Student: I'd like to learn what makes a nanobody better against one target, Immunity protein 50 from Eubacteriales. Here is the target's sequence: MFEGIDNAVVIKNIFGDKNVFEKAELINVNWQMIDSRIELSILVHDEPTKVPKKWGVFESVYVRLEFYGLNYLRIDVKEDKPRIEKFTMQSNSDKYCCKISMSDEQEIQCTFEVARIQNIKPFVDKQ
And here is the nanobody we start from: QVQLVESGGGLVQAGGSLRLSCAASGRVDTIVAMGWFRQAQGKEREFVATIFLSGGTTYYTNSVKGRFTISRDDATNTVYLQMNSLKPEDTAIYYCAAAPYLGYEDYNEAENYDYWGQGTQVTVSS

A model of the two together, with the target as the first chain:
């Protein structure tokens, strides 16, 4: 499921083999054009099976997924905090492609050289 | 459930070299990063170097950049710290550490490492 994502074992350690991006919320997209990089901030609402003791009390898990060496990027987003419906990664002999399908026909599609779980931390939404 | 066994510490003259080793056993498939911290007498434990096992990305504290190199041997689950151009201020107990829950922004804080070795003394004489 997370083949081709650097540091993805951290997701397995916390959630097991769950498809954690399904039904997750996309809460930030940051395109760093000079660096050919895109950052996706995702809130995972699935119940973790194991967590670090230092996390304490939390509501969801913040994950920052980053793509490096972008060759192609398409973003079609209509509303804030869309829910991810399908997350797919494919590799050809020399490139990786990610397609993220979200509610109301929203999508993000990119090709890249490296994908990485850059950050993971507990999240509490203070209202 | 990860065990870490360090070796390679000792006494060395300034300008010399030393190589530390840390062998990991147990549930090594859960480790995302391994690194080294050090603690000089009377001081707090400080970050030295870390390597992320998935992509081989390395980080170093500024005072050791260019002198120390962290590397790994996947076949033996062993991480090395090659220490060159040693200085008296490098004298410390060096601890190997391993983390199952580490992101690339939290690598320099000891509290983010769950498993620790017993430490090995490195003494650099002038």
């Amino acid at each position: 499921m997370f083949e081709g994502i650097d540091n993805a074992v951290v997701i397995k350690n916390i959630f097991g083999d769950k498809n954690v991006f399904e039904k997750a919320e996309l809460i930030n997209v940051n395109w760093q054009m000079i660096d050919s990089r895109i950052e996706l901030s995702i809130l995972v609402h699935d119940e973790p099976t194991k967590v670090p003791k230092k996390w304490g009390v939390f509501e969801s898990v913040y994950v920052r997924l980053e793509f490096y060496g972008l060759n192609y990027l398409r973003i079609d987003v209509k509303e804030d905090k869309p829910r991810i419906e399908k997350f797919t990664m494919q590799s050809n002999s020399d490139k990786y492609c990610c397609k993220i399908s979200m509610s109301d026909e929203q999508e993000i599609q990119c090709t890249f050289e490296v994908a990485r779980i850059q950050n993971i931390k507990p999240f509490v939404d203070k209202q | 459930q990860v065990q870490l066994v360090e070796s390679g510490g000792g006494l060395v003259q300034a300008g010399g070299s030393l190589r530390l080793s840390c062998a990991a056993s147990g549930r090594v498939d859960t480790i995302v990063a391994m690194g080294w911290f050090r603690q000089a007498q009377g001081k707090e434990r400080e970050f030295v170097a870390t390597i992320f096992l998935s992509g081989g990305t390395t980080y170093y504290t500024n005072s050791v950049k260019g002198r120390f190199t962290i590397s790994r041997d996947d076949a033996t689950n062993t991480v090395y710290l090659q220490m060159n151009s040693l200085k008296p201020e490098d004298t410390a107990i060096y601890y190997c550490a391993a983390a199952p829950y580490l992101g690339y922004e939290d690598y320099n804080e000891a509290e983010n490492y769950d498993y620790w070795g017993q430490g090995t003394q490195v003494t650099v004489s002038s």
How does this starting design sit on the target?

Tutor: Mostly by its third CDR loop, with help from the first two. Residue numbers simply count along each chain, so they don't follow an antibody numbering scheme. Every pose and every ranking here comes from computation; nothing has been tested at the bench, so "ranks higher" always means higher in predicted binding.

In the first loop, the binder's T30 makes a hydrogen bond from its backbone to the target's N13, and V32 rests against V9 and V10 on the same helix. In the second loop, S54 hydrogen-bonds to D6 and to the backbone of N7. The third loop does the rest. The backbones of P100 and L102 bond to N13 and N7. Y101 lies against N13, I14, V51 and P52, while Y104 covers N7, R116 and Q118, bonds to D6, and pairs backbone to backbone with Q118. E105 forms a salt bridge with R64 and a hydrogen bond with N119, and N112 bonds to K54.

Student: The first step is P100N, near the start of the third loop. It trades a rigid, nonpolar proline for a polar asparagine. What happens?

Tutor: It ranks far higher, so N100 joins the baseline. Yet the contact at this position looks the same: the backbone of residue 100 bonds to the target's N13 before and after. The other recorded change is small, with S54 now resting against D6 instead of hydrogen-bonding to it. Since proline restricts the backbone and asparagine doesn't, the loop may settle more easily, but that is an inference; the contacts alone don't account for so large a gain.

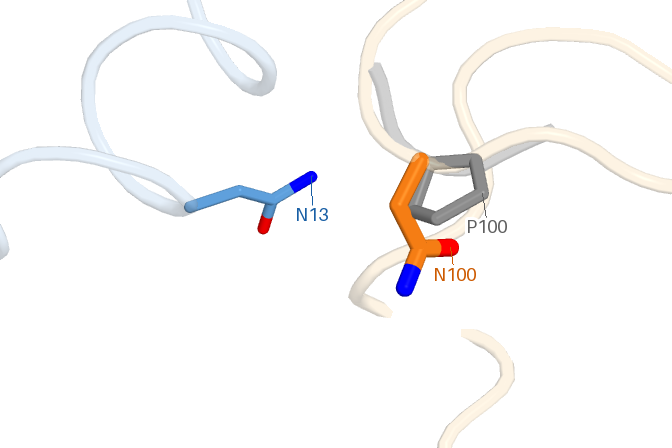
P100N in the binder, with the old side chain in gray, the new one in orange and the target's N13 in blue. Each close-up shows one of several predicted models, with close polar atoms joined by dashes; the text goes by what most predictions agree on, which may be fewer bonds.

Student: Next is G103L, in the middle of that loop. Glycine has no side chain, and leucine brings a greasy, branched one. How does it fare?

Tutor: It ranks far lower, and the baseline stays put. G103 sits close to the target's N7, Q118 and N119 while making only marginal contact with them. With leucine there, the model no longer settles on a pose it can trust, so there are no new contacts to read. A likely reason is size: a spot this close to the target may have no room for a bulky side chain.

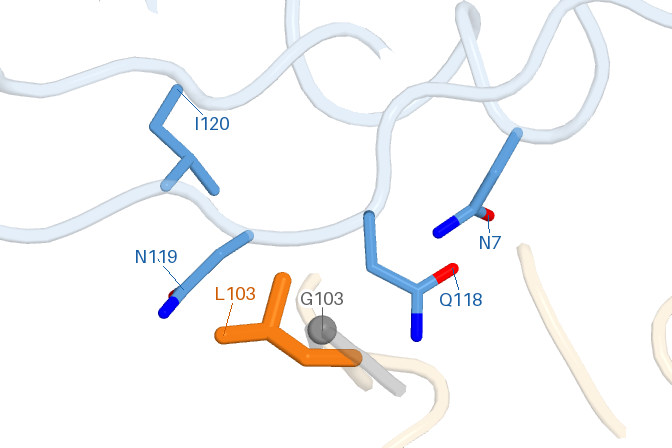
G103L in the binder, shown with the target's N7, Q118, N119 and I120.

Student: Then N112Q, towards the end of the third loop. The amide group is kept, on a side chain one carbon longer. Does the length matter?

Tutor: The swap ranks lower, so N112 remains. Its partner isn't lost: N112 hydrogen-bonds to the target's K54, and Q112 still does, with a bond from its backbone added. What goes missing is next door in the interface, where Y101 no longer touches V51. Perhaps the longer side chain nudges the loop, and the extra bond doesn't make up for the lost packing.

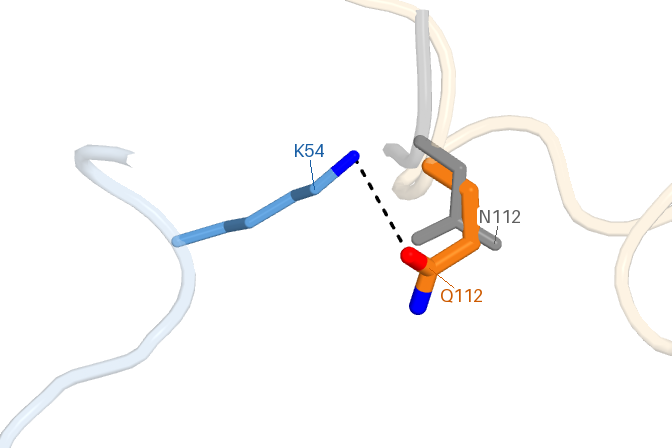
N112Q in the binder, shown with the target's K54.

Student: The next step makes two swaps at once: V32M in the first loop, and N100R at the position we've already seen change. What do they do together?

Tutor: Together they rank far lower, and neither is carried forward. In the baseline, V32 packs against the target's V9 and V10, and the backbone of N100 bonds to N13. The model finds no dependable pose for the pair, so those contacts can't be followed. Arginine is much longer than asparagine and carries a charge, which may suit this spot poorly, but the step can't tell us which swap does the damage.

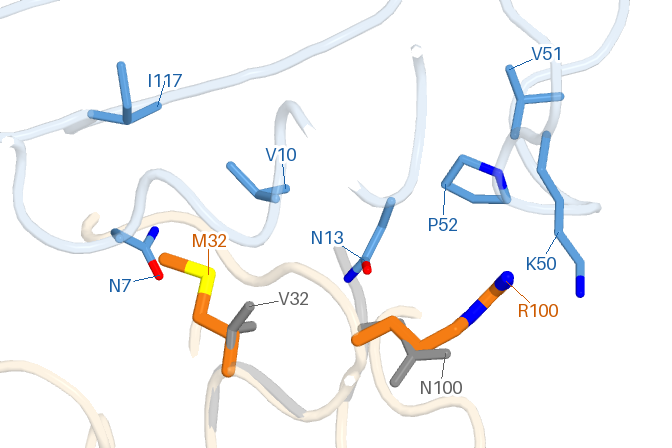
V32M and N100R laid onto the earlier design's pose, shown with the target's N7, V10, N13, K50, V51, P52 and I117.

Student: Now Y101W. That is one aromatic residue for another, at the position touching N13, I14, V51 and P52. Is tryptophan a fair substitute?

Tutor: Not by these predictions: it ranks far lower, and Y101 stays in the baseline. W101 keeps its contact with the target's P52 and picks up W55, but it loses N13, I14 and V51. Tryptophan is the larger side chain, so it probably can't occupy the space tyrosine fills and ends up against a different patch.

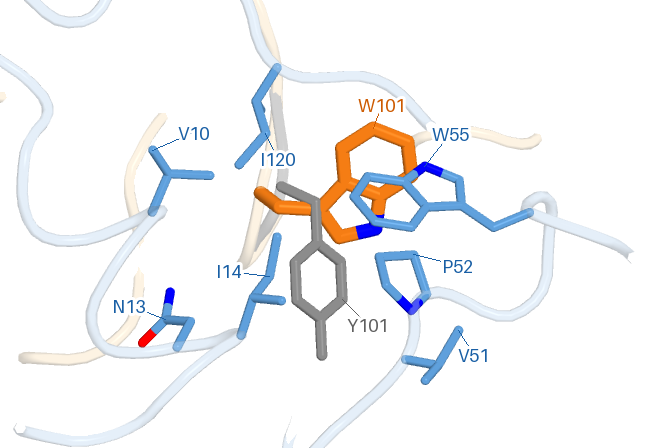
Y101W in the binder, shown with the target's V10, N13, I14, V51, P52, W55 and I120.

Student: The same position goes the other way in the next step, Y101G, which removes the side chain altogether. What then?

Tutor: This also ranks far lower, and the baseline is unchanged. Glycine has nothing to lay against N13, I14, V51 and P52, and the model no longer commits to a pose. The simplest inference is that the complex, as modeled, leans heavily on the packing this side chain supplies.

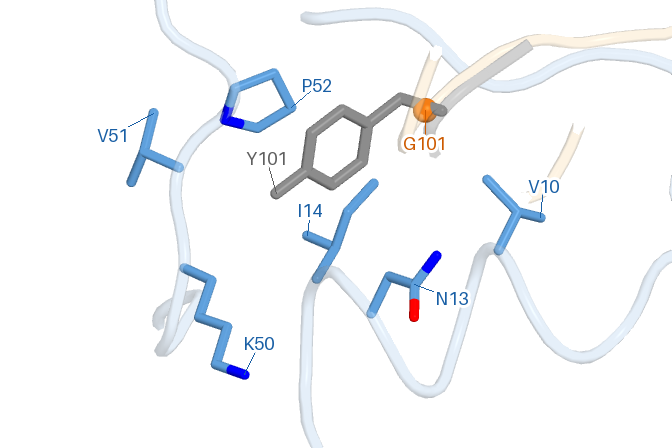
Y101G in the binder, shown with the target's V10, N13, I14, K50, V51 and P52.

Student: The next step pairs Y101K with G103A. Lysine is long and positively charged, and alanine adds just one carbon to glycine. Where does the pair land?

Tutor: Far lower again, so both original residues stay. No reliable pose comes out, which means Y101's packing and G103's light approach to N7, Q118 and N119 have no counterpart to compare. Lysine's charge is a poor match for a surface that includes I14, V51 and P52, and that may be part of it. How much the alanine matters can't be separated out.

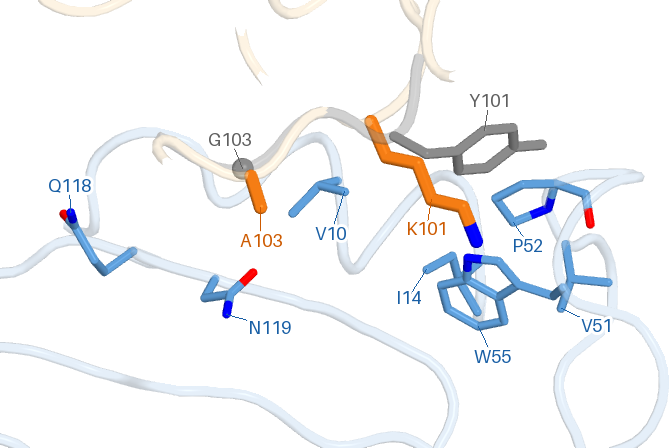
Y101K and G103A laid onto the earlier design's pose, shown with the target's V10, I14, V51, P52, W55, Q118 and N119.

Student: Another pair follows: T30D in the first loop and Y104T in the third. One adds a negative charge, and the other replaces a large aromatic ring with a small polar side chain. What changes?

Tutor: The pair ranks far lower, and the baseline holds. D30 keeps the backbone bond to the target's N13 and even packs against it. At 104, the tyrosine of the current baseline covers N7, R116 and Q118. Threonine still reaches N7 and R116 and keeps the backbone pairing with Q118, but it swaps its packing on Q118 for a hydrogen bond. Elsewhere, E105 gains contacts with Q118, S54 loses D6, and the binder's R27 comes near K50, which has the same charge. The loss of the aromatic ring is a plausible cause, though the two swaps aren't tested apart.

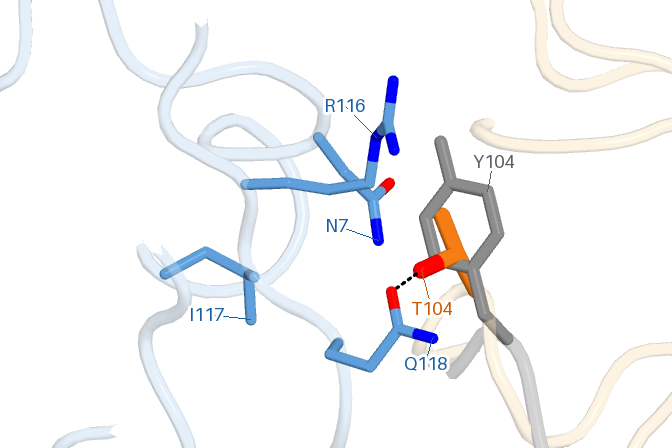
Y104T in the binder, shown with the target's N7, R116, I117 and Q118.

Student: Position 104 comes up again, this time as Y104D, together with G55D in the second loop. So two acids arrive at once. What is the result?

Tutor: It ranks far lower, and neither swap is kept. G55 only just approaches the target's D6, while Y104 has the broad contact we've described. With both aspartates in place, the model reaches no pose worth reading. An acid at 55 would sit near the acidic D6, so repulsion is a reasonable suspicion, but the blame can't be divided between the two.

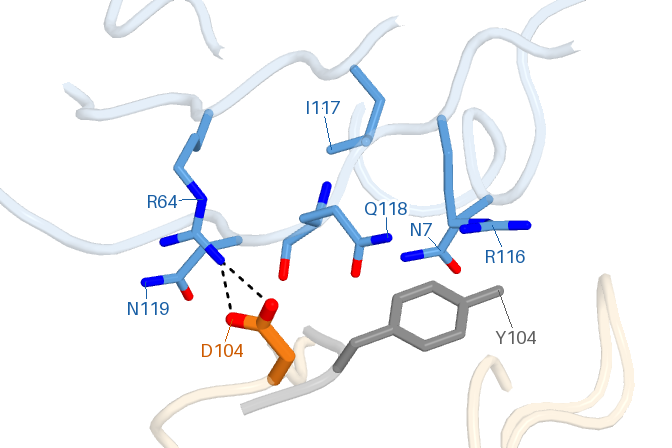
Y104D in the binder, shown with the target's N7, R64, R116, I117, Q118 and N119.

Student: Then G55S on its own: the same second-loop position, but with a small, uncharged polar side chain. How does that go?

Tutor: It ranks higher, and S55 enters the baseline alongside N100. The serine itself makes only slight contact with the target's D6 and R116. The clearer changes are in its neighbors: S54 returns to hydrogen-bonding with D6 instead of packing on it, and Y104 bonds to D6 as well. The benefit therefore looks indirect, with two polar groups now satisfying an acidic residue.

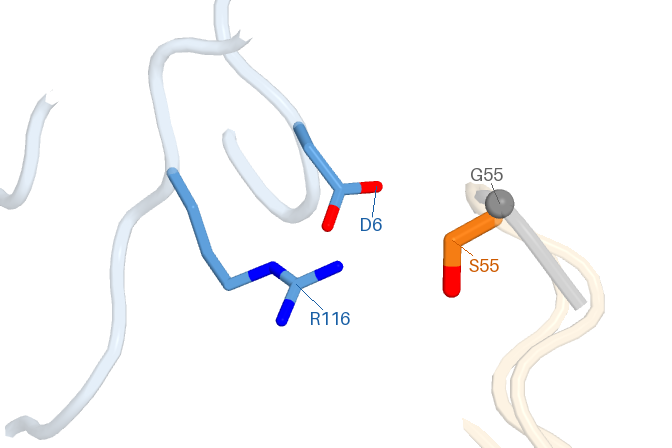
G55S in the binder, shown with the target's D6 and R116.

Student: Back to 101 with Y101T. Threonine is smaller than tyrosine and has no ring, but it isn't as bare as glycine. Where does it rank?

Tutor: Lower, though not by the wide margin seen with glycine, and Y101 stays. T101 still touches the target's I14 and P52 but loses N13 and V51. It is probably too small to span all four residues, so part of the packing goes.

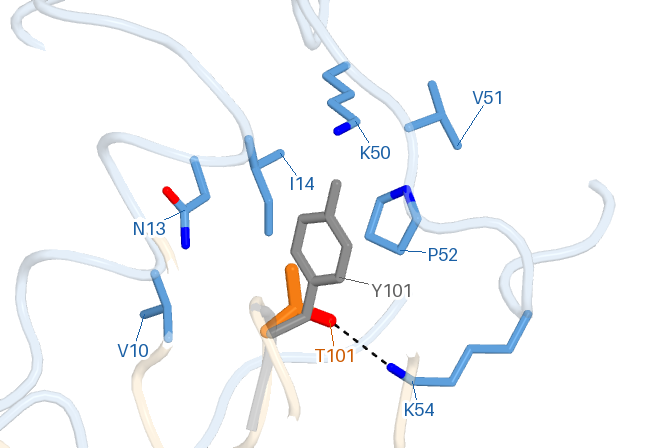
Y101T in the binder, shown with the target's V10, N13, I14, K50, V51, P52 and K54.

Student: The next swap is T57W in the second loop, putting a very large aromatic residue at the edge, near the target's R116. Does it find anything to hold?

Tutor: It ranks lower, and T57 is retained. Threonine only grazes R116, and tryptophan does no more than that despite its size. The contacts don't explain the drop; they show only that the added bulk gains nothing.

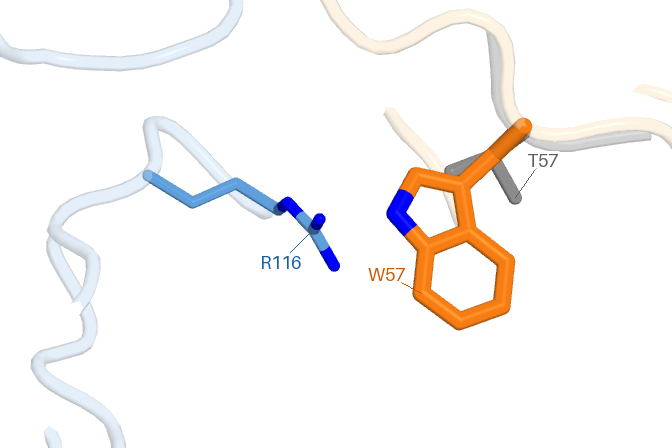
T57W in the binder, shown with the target's R116.

Student: Now two swaps in the third loop, E105D and E111D. Both keep the negative charge and shorten the side chain by one carbon. What do they do?

Tutor: The pair ranks higher, and both aspartates join the baseline. E105 has a salt bridge with the target's R64 but also lies near E66, which carries the same charge. D105 keeps the salt bridge, hydrogen-bonds to Q118 and packs on N119, and the closeness to E66 is no longer seen. Residue 111 barely meets K54 in either form. The shorter acid at 105 may simply fit better beside R64, but since the swaps arrive together, the gain belongs to the pair.

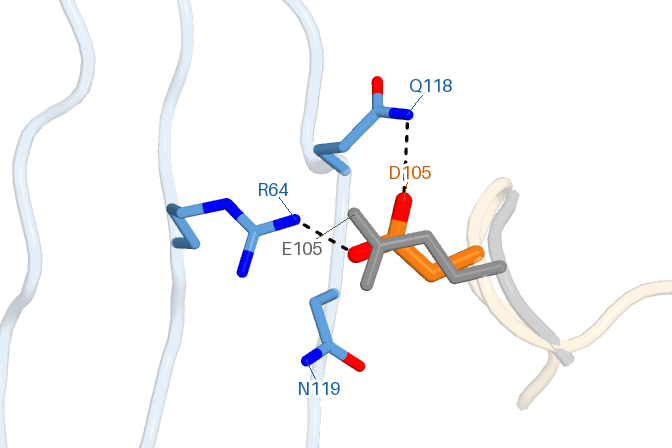
E105D in the binder, shown with the target's R64, Q118 and N119.

Student: Next come L102S and A110P, again both in the third loop. One replaces a greasy side chain with a small polar one, and the other introduces a proline. And the outcome?

Tutor: It ranks lower, and L102 and A110 stay. Residue 102 bonds to the target's N7 through its backbone, and that bond survives the change to serine. Residue 110 has no lasting contact with the target before or after. So the contacts don't say why the ranking falls, or which swap is responsible.

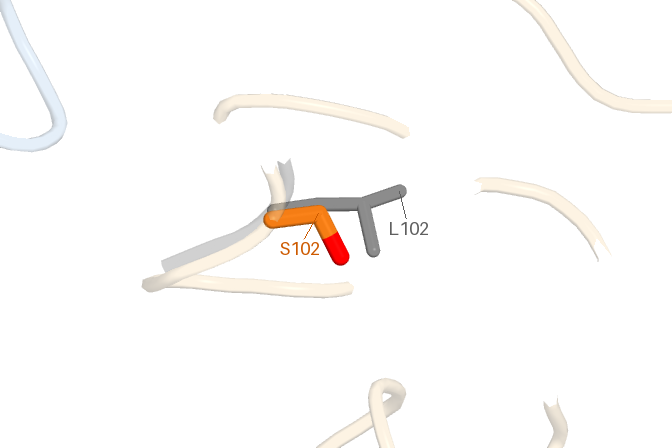
L102S in the binder, with no target residue close enough to be drawn.

Student: The following step is L102S alone. Does that help separate them?

Tutor: It does: L102S ranks lower by itself, so the baseline keeps its leucine. The backbone bond to N7 is intact, and D105 even gains a backbone pairing with Q118. Losing a nonpolar side chain may disturb the loop's own packing, but that is a guess, because nothing at the interface accounts for the drop.

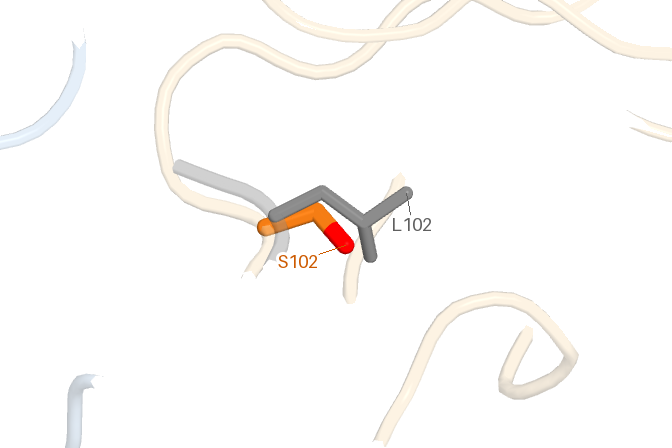
L102S as a single swap in the binder, with no target residue close enough to be drawn.

Student: Then Y104F. The ring stays and only the hydroxyl goes. Is the ring enough?

Tutor: Not quite; the swap ranks lower, and Y104 remains. F104 still packs on the target's N7, R116 and Q118 and still pairs with Q118 through the backbone. What disappears is the hydrogen bond to D6, which phenylalanine has no polar group to make. S55 picks up a bond to D6, yet that doesn't restore the ranking, so the hydroxyl itself seems to count.

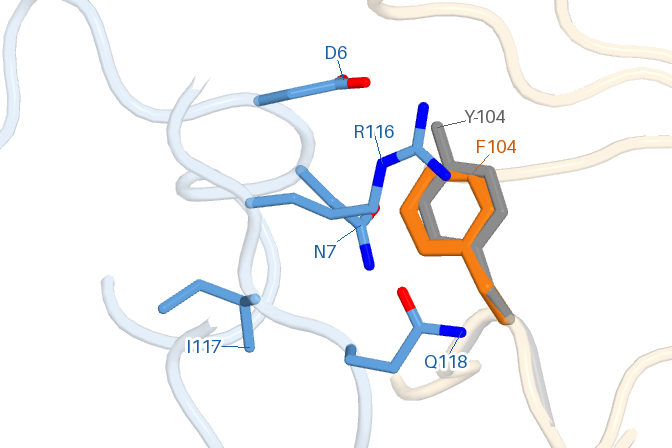
Y104F in the binder, shown with the target's D6, N7, R116, I117 and Q118.

Student: Y101W returns, now combined with D105E, which puts the original glutamate back. Does the newer baseline treat tryptophan differently?

Tutor: No, the pair ranks far lower, and Y101 and D105 both stay. W101 again touches only the target's P52 and W55, just as before. E105 keeps the salt bridge with R64 and bonds to N119, but the contacts with Q118 are gone. Tryptophan's bulk is the likelier problem, since Y101W also falls far when tried alone on an earlier baseline.

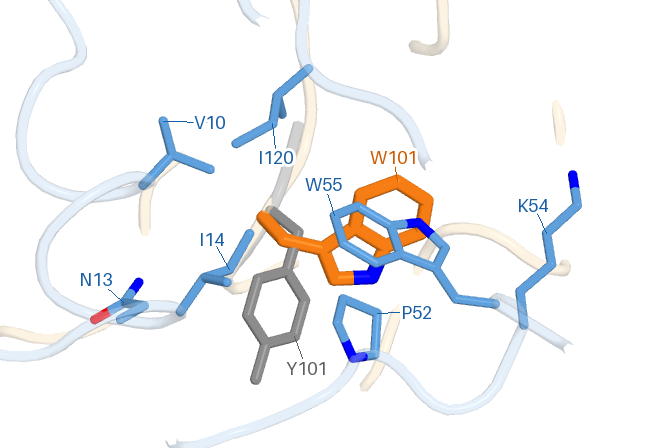
Y101W in the binder, shown with the target's V10, N13, I14, P52, K54, W55 and I120.

Student: One more step: M34V in the first loop together with L102S. What comes of it?

Tutor: It ranks lower, and neither swap is adopted. Residue 34 has no steady contact with the target in either form, S102 keeps its backbone bond to N7, and D111 gains a backbone bond to K54. L102S already ranks lower alone, so it may well be the cause here, while the effect of M34V stays unknown.

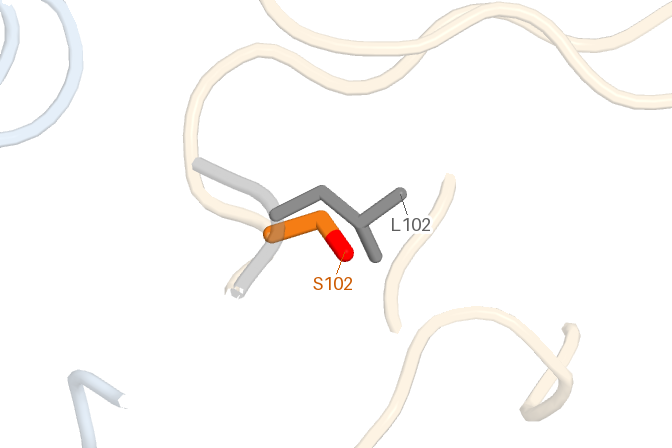
L102S, from the step that also includes M34V, with no target residue close enough to be drawn.

Student: So which design comes out on top?

Tutor: The baseline carrying P100N, G55S, E105D and E111D, which ranks far higher than the start: QVQLVESGGGLVQAGGSLRLSCAASGRVDTIVAMGWFRQAQGKEREFVATIFLSSGTTYYTNSVKGRFTISRDDATNTVYLQMNSLKPEDTAIYYCAAANYLGYDDYNEADNYDYWGQGTQVTVSS

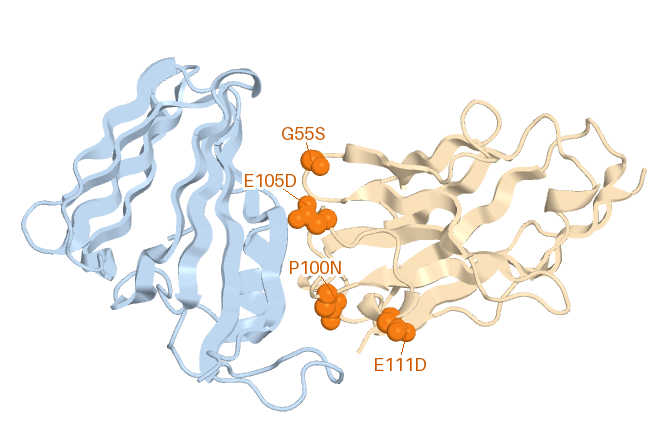
The whole final complex, with the target in pale blue, the binder in pale orange and the side chains that differ from the start as orange spheres.

Student: What does this target want from a binder, then?

Tutor: The predictions favor a third loop that carries most of the interface, with three side chains doing distinct jobs. Position 101 wants tyrosine, large enough to cover N13, I14, V51 and P52: threonine covers less, tryptophan lands elsewhere, and glycine offers nothing. Position 104 also wants tyrosine, for its ring and for the hydroxyl that reaches D6. Position 105 wants an acid to meet R64, with aspartate apparently the better length, though it was only tested as a gain alongside E111D.

Around these, asparagine is favored over proline at 100, and asparagine over glutamine at 112, facing K54. Leucine is favored at 102 for reasons the contacts don't show. In the second loop, small polar residues at 54 and 55 suit the acidic D6. In the first, T30 and V32 meet the helix, but they were changed only in combination, so their own preferences remain open.

As for what to avoid, the predictions speak against bulk at 103, where leucine ranks far lower, and against a large aromatic at 57. Acids near D6 and a lysine at 101 look unpromising too, though each was tried only with a partner swap. And keeping a hydrogen bond is no guarantee: Q112 and S102 both do, and both rank lower.